# Mutations in a nanobody against the glucose-specific PTS IIABC component

A loop cysteine, flanked in sequence by a tyrosine and an alanine, marked the site on the target, a sequence from the glucose-specific IIABC component of the Enterobacterales phosphotransferase system (PTS).

Target sequence: METQQLAALVVHSIGGADNLTKMTYCASRIRMQVRDASLLDRQALEAPEAIRAVLEVETPQCDTEYHLVVGPGNTRSLYQALTALTQK

Starting nanobody (VHH): EVQLVESGGGVVQPGGSLRLSCAASGFTFSKYDMSWVRQAPGKGPEWVSWIANNRVITFYADSVKGRFTISRDNSKNTLYLQMNSLRPEDTALYYCARDNPYKEGFYFDYSSQGTLVTVSS

Co-folded model of the target and the binder:
Amino acid sequence: METQQLAALVVHSIGGADNLTKMTYCASRIRMQVRDASLLDRQALEAPEAIRAVLEVETPQCDTEYHLVVGPGNTRSLYQALTALTQK
Amino acid sequence: EVQLVESGGGVVQPGGSLRLSCAASGFTFSKYDMSWVRQAPGKGPEWVSWIANNRVITFYADSVKGRFTISRDNSKNTLYLQMNSLRPEDTALYYCARDNPYKEGFYFDYSSQGTLVTVSS
């Protein structure tokens, strides 16, 4: 699956670009916060082989994050594609 | 000072087993995800396995699934990789790497030197 197609699938599976409120990254994870968690289709997010796991994480500031585990070497390209689809 | 020191590599026959250990010091081990990465001669790094900081969630590359088991003991600050049913294509330098889920960055922030595993007759 091309990175652009994967990014589009992620945006669709989180309920659309407007649902994404914050996105950051680390070496192996794309870290997202969403406005309405009920819109997330976790099964759709986990379907591509490139998304190795989807984790729900509570930060020390008591925010809920959803982490896509994609692994080193894949995070930058996917982050850039997601930013292009969601940033304004 | 952050240190990751691995051990347990060596030469083993096909079908054999090895257990790798990675001793961590200089940081709060339980806050970090840990990975095993291998690099075979003439190839790029391969992400072999990963374990979440909470130990509940693990991941494996398809090439090792069912044969390798990652674990961690947060009370001993040690990461493990149990390797069973080893094959010649598992021959590689194996190293452990730290991944901070709270810090921005596209790369592991610390990695060990690596221990050589050779699977041959």

All structures and outcomes were computed, and none was confirmed by experiment. Numbering ran sequentially along each chain, without an antibody scheme, and residues belong to the nanobody unless assigned to the target. Each candidate was compared with its parent, the best design so far, and replaced it only by ranking higher.

(1) Y102→F was predicted to strengthen binding and was kept. Phenylalanine preserved the backbone hydrogen bond to target R31 and extended the packing from target P60 to V57 and T59. Losing the hydroxyl may have suited this largely nonpolar patch.

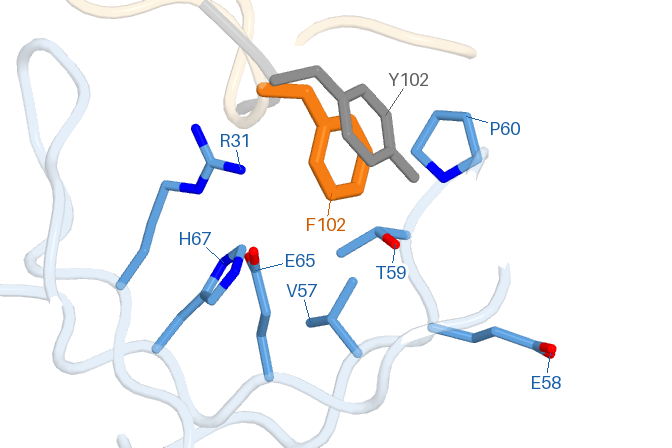
Y102→F near target R31, V57, T59 and P60, with the old side chain gray, the new one orange and target residues blue. Dashes in these pictures mark polar contacts in a single prediction; some don't hold up in repeat predictions, and the text doesn't count them.

(2) N100→G with P101→E ranked lower. In the parent, N100 grazed target C26, while P101 lay against target R29 and made a backbone hydrogen bond to target R31. The candidate could not be placed reliably. Adding glycine while removing proline may have loosened the loop.

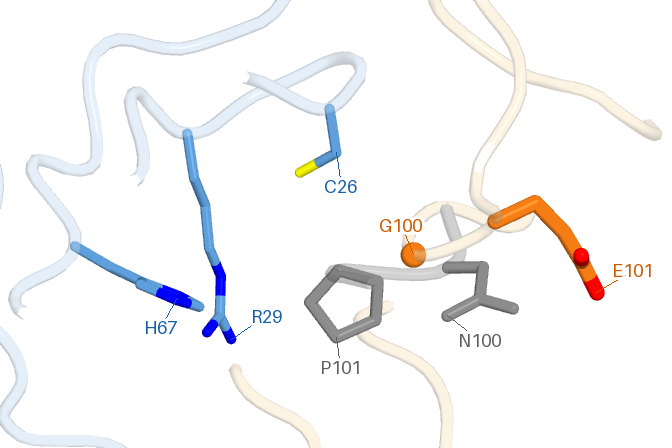
N100→G and P101→E, overlaid on the parent's pose, near target C26, R29 and H67.

(3) N54→T and F59→I together ranked higher and were carried forward. Neither residue at 54 made a stable contact. I59 stayed against target R52 but lost target A53, and elsewhere Y107 gained packing and a hydrogen bond with target R76. Neither mutation could be credited alone.

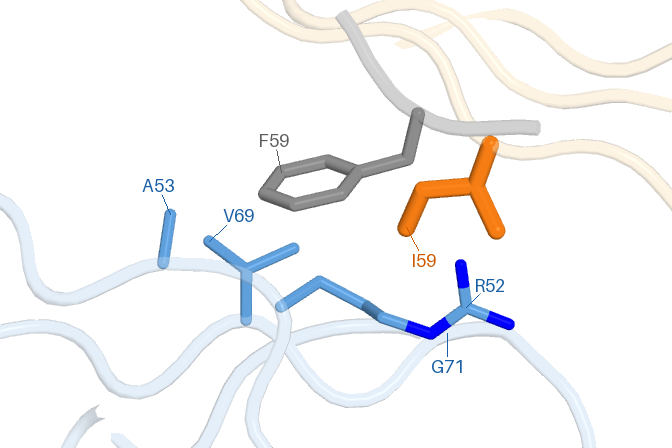
F59→I beside target R52, A53, V69 and G71.

(4) D33→S with P101→D was predicted to weaken binding greatly. Position 33 lost its salt bridge to target R29 and its hydrogen bond to target S28. D101 formed its own bridge to that arginine but lacked proline's backbone bond to target R31. Relocating the acid apparently did not replace the original arrangement.

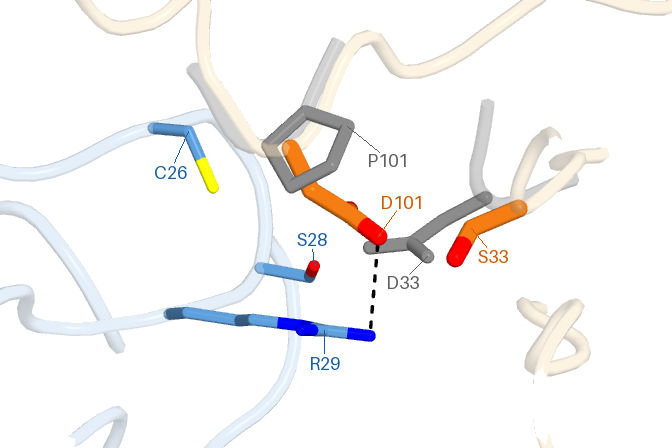
D33→S and P101→D with target C26, S28 and R29.

(5) W50→S plus A52→M ranked higher, giving a new parent. Serine gave up tryptophan's packing against target S28, V69 and P72, but methionine reached the first two, where alanine had only brushed target R29. K65 also gained a salt bridge to target E49. A flexible chain at 52 may have covered this surface more comfortably than a rigid ring at 50.

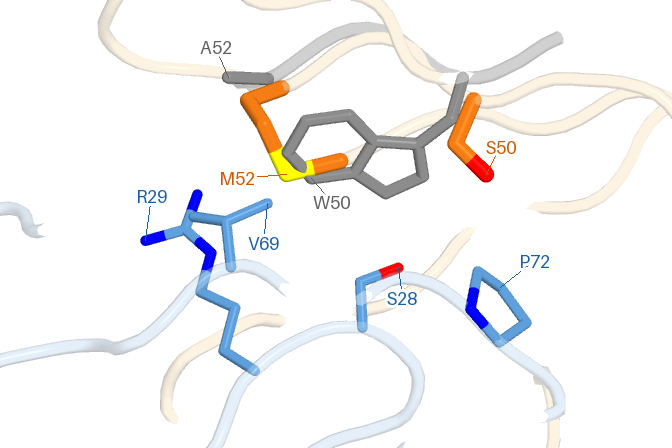
W50→S and A52→M among target S28, R29, V69 and P72.

(6) The reversions I59→F and F102→Y were predicted to weaken binding. F59 added contacts with target V70, G71 and P72, but Y102 kept only target P60, losing V57, T59 and H67. The K65 bridge to target E49 also disappeared. Broader packing at 59 apparently did not offset these losses.

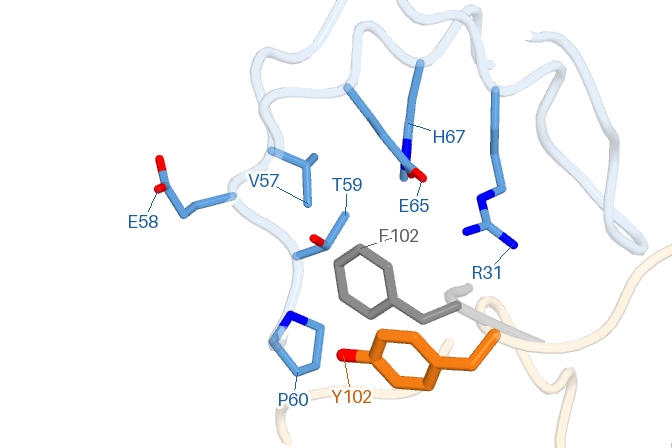
F102→Y beside target V57, T59, P60 and H67.

(7) G105→Y ranked far lower. Glycine had formed a backbone-to-backbone hydrogen bond with target A27, whereas tyrosine lost it and merely skimmed target Y25. The close approach of the two chains probably left little room for a large side chain.

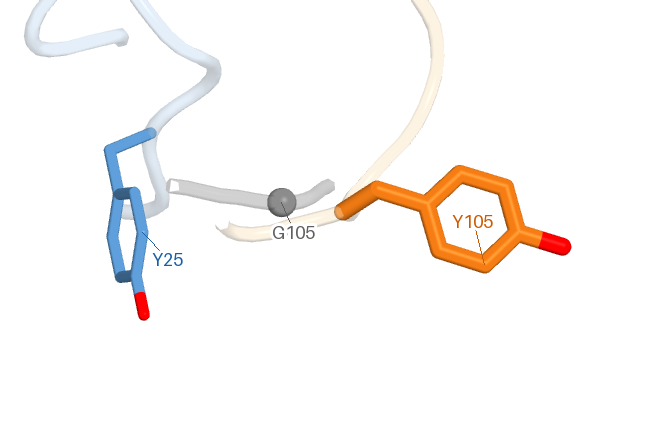
G105→Y next to target Y25.

(8) With S35→I, predicted binding weakened sharply. Serine had grazed target P72, and isoleucine grazed target A27, which explained little. Contacts elsewhere with target E49, R52 and H67 were lost, suggesting that the branched side chain disturbed the fit indirectly.

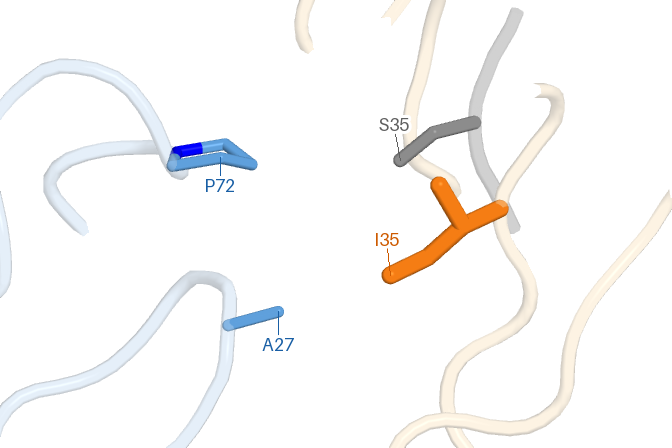
S35→I near target A27 and P72.

(9) D99→S with E104→D ranked about level with the parent and was not kept. D104 retained the hydrogen bond to target T24 and added a salt bridge to target R31. S99 lost packing against target C26 and A27 and a hydrogen bond to the latter's backbone. The separate effects of the two mutations were unresolved.

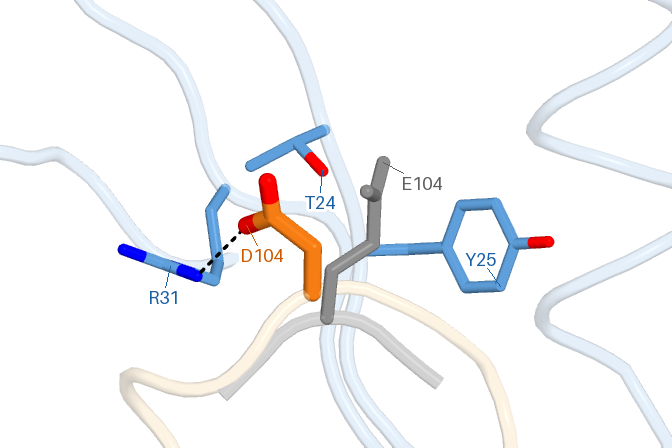
E104→D with target T24, Y25 and R31.

(10) Y107→F and F108→W lowered the ranking. Without its hydroxyl, residue 107 exchanged a hydrogen bond to target R76 for packing against target Y25, C26 and A27. W108 held target P72 but lost A27, so the larger ring may have fitted less well.

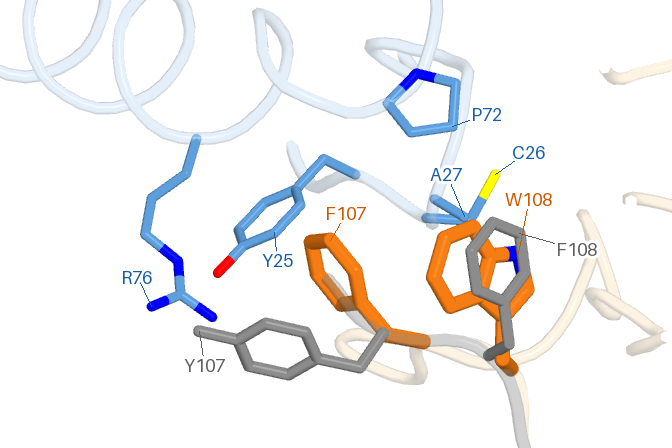
Y107→F and F108→W near target Y25, A27, P72 and R76.

(11) K103→Q left predicted binding essentially unchanged, and the parent stood. Both side chains only brushed target Y25, C26 and R31, suggesting that the charge mattered little.

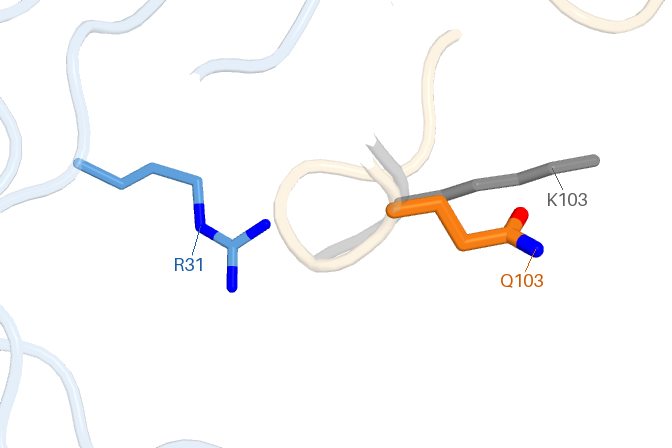
K103→Q beside target R31.

(12) S50→M ranked far below the parent. Methionine pressed against target S28 and P72, which serine had scarcely reached, but M52 and I59 both lost target V69. With methionine already at 52, bulk at 50 probably displaced useful packing.

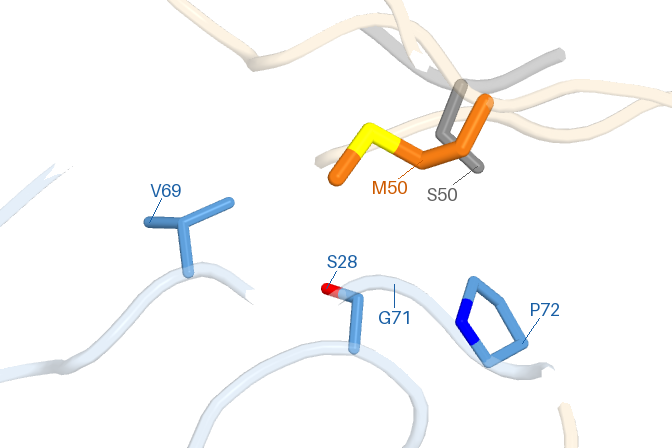
S50→M among target S28, V69, G71 and P72.

(13) N100→D, E104→D and F108→M were jointly predicted to strengthen binding, and all were kept. D104 again bridged to target R31 while holding target T24, and the backbone bond of G105 moved from target A27 to Y25. M108 preserved the packing against target A27 and P72, and residue 100 remained marginal. The new salt bridge was a plausible contributor, although it had brought no net gain in candidate 9.

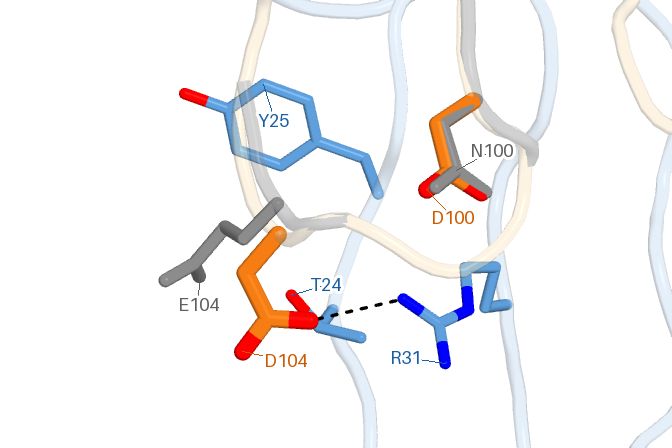
N100→D and E104→D with target T24, Y25 and R31.

(14) G105→A with M108→D ranked lower. The backbone bond at 105 returned from target Y25 to A27, and D108 lost methionine's contacts with target A27 and P72. A carboxylate was probably a poor match for those nonpolar residues, though the added methyl at 105 may also have contributed.

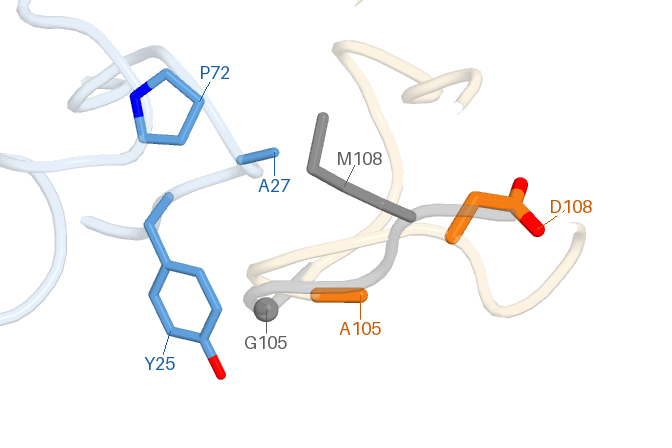
G105→A and M108→D near target Y25, A27 and P72.

(15) Combining M52→W, D104→G and Y107→F was predicted to weaken binding severely. No dependable pose emerged. In the parent, M52 had covered target S28 and V69, D104 had engaged target T24 and R31, and Y107 had been peripheral. Crowding at 52 and loss of the acid were both possible causes.

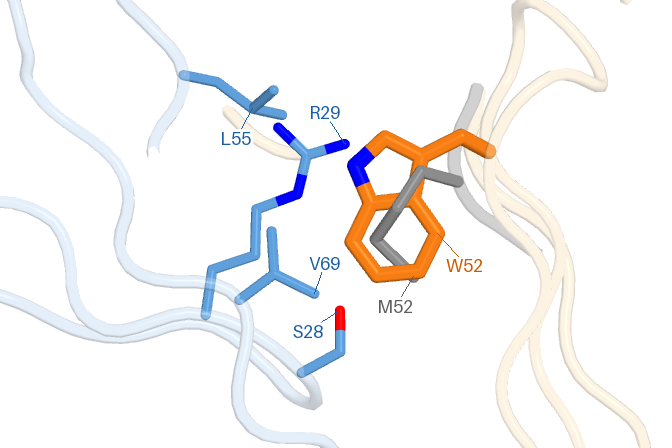
M52→W beside target S28, R29, L55 and V69.

(16) G105→Y paired with Y107→F ranked lower. This time Y105 kept the backbone bond to target Y25 and packed against that residue. However, residue 107 lost its faint contact with target A27, and F106 left target R76. Preserving the backbone bond was evidently not sufficient.

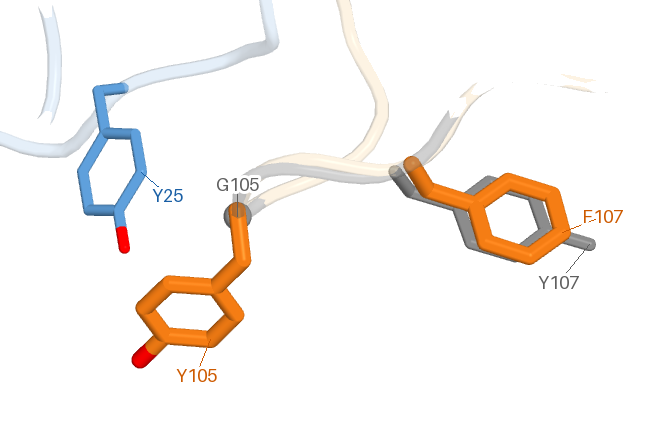
G105→Y and Y107→F with target Y25.

(17) For D100→Y with F102→S, the ranking fell steeply. The candidate's placement was too uncertain to assign contacts. D100 had only grazed target C26, whereas F102 had covered target V57, T59, P60 and H67. Losing that ring was a likely cause, though not an isolated one.

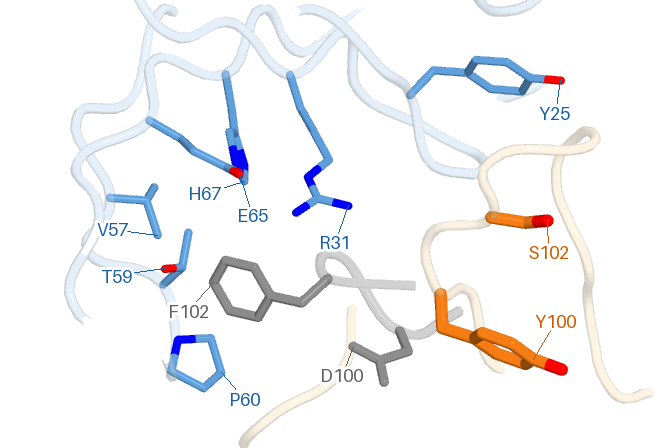
D100→Y and F102→S, overlaid on the parent's pose, near target Y25, V57, P60 and H67.

(18) V56→D and D99→S ranked higher and entered the parent. Position 56 made no lasting contact before or after. S99 gave up aspartate's hydrogen bond and packing with target A27, and P101 lost its backbone bond to target R31. The contacts did not explain the gain.

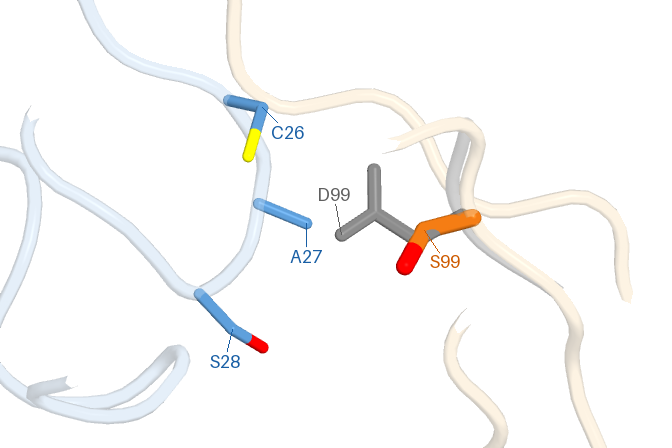
D99→S beside target C26, A27 and S28.

(19) M52→S with F102→Y was predicted to weaken binding. Serine lost methionine's packing against target S28, R29 and V69, while Y102 retained most of phenylalanine's contacts. This pointed toward position 52, although candidate 1 suggested a cost for the hydroxyl too.

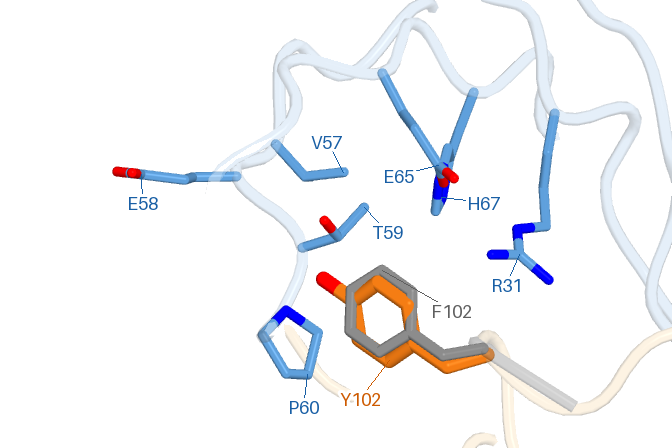
F102→Y among target R31, V57, T59, P60 and H67.

Candidate 18 was the best design overall, ranking far above the start with a confidently predicted interface. It carried W50→S, A52→M, N54→T, V56→D, F59→I, D99→S, N100→D, Y102→F, E104→D and F108→M.

Final sequence: EVQLVESGGGVVQPGGSLRLSCAASGFTFSKYDMSWVRQAPGKGPEWVSSIMNTRDITIYADSVKGRFTISRDNSKNTLYLQMNSLRPEDTALYYCARSDPFKDGFYMDYSSQGTLVTVSS

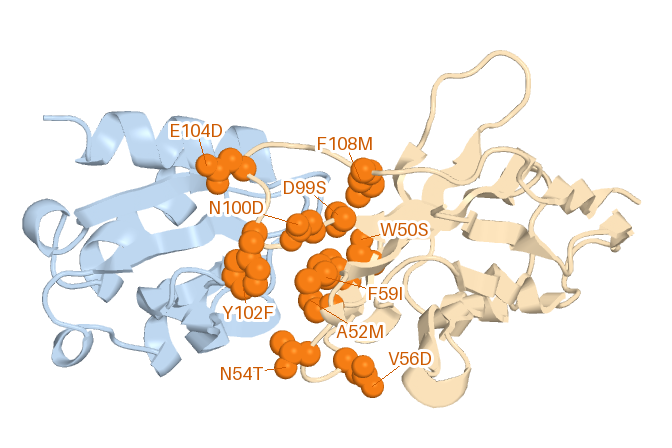
The whole final complex, with the target pale blue, the nanobody pale orange and side chains differing from the start as orange spheres.

The predictions favored a binder that paired nonpolar packing with well-placed charges. Phenylalanine at 102 covered target V57, T59, P60 and H67, methionine at 52 and isoleucine at 59 shared target V69, and F106 and M108 met target A27 and P72. Aspartates at 33 and 104 paired with target R29 and R31, respectively, and K65 with target E49. Glycine at 105 bonded to the target backbone at Y25.

Single mutations argued most clearly against bulk at 35 and 105, bulk at 50 alongside M52, and a ring hydroxyl at 102. Combined mutations suggested, less directly, that it was better to keep D33 and P101, and to avoid an acid or tryptophan at 108 and very small or very large residues at 52.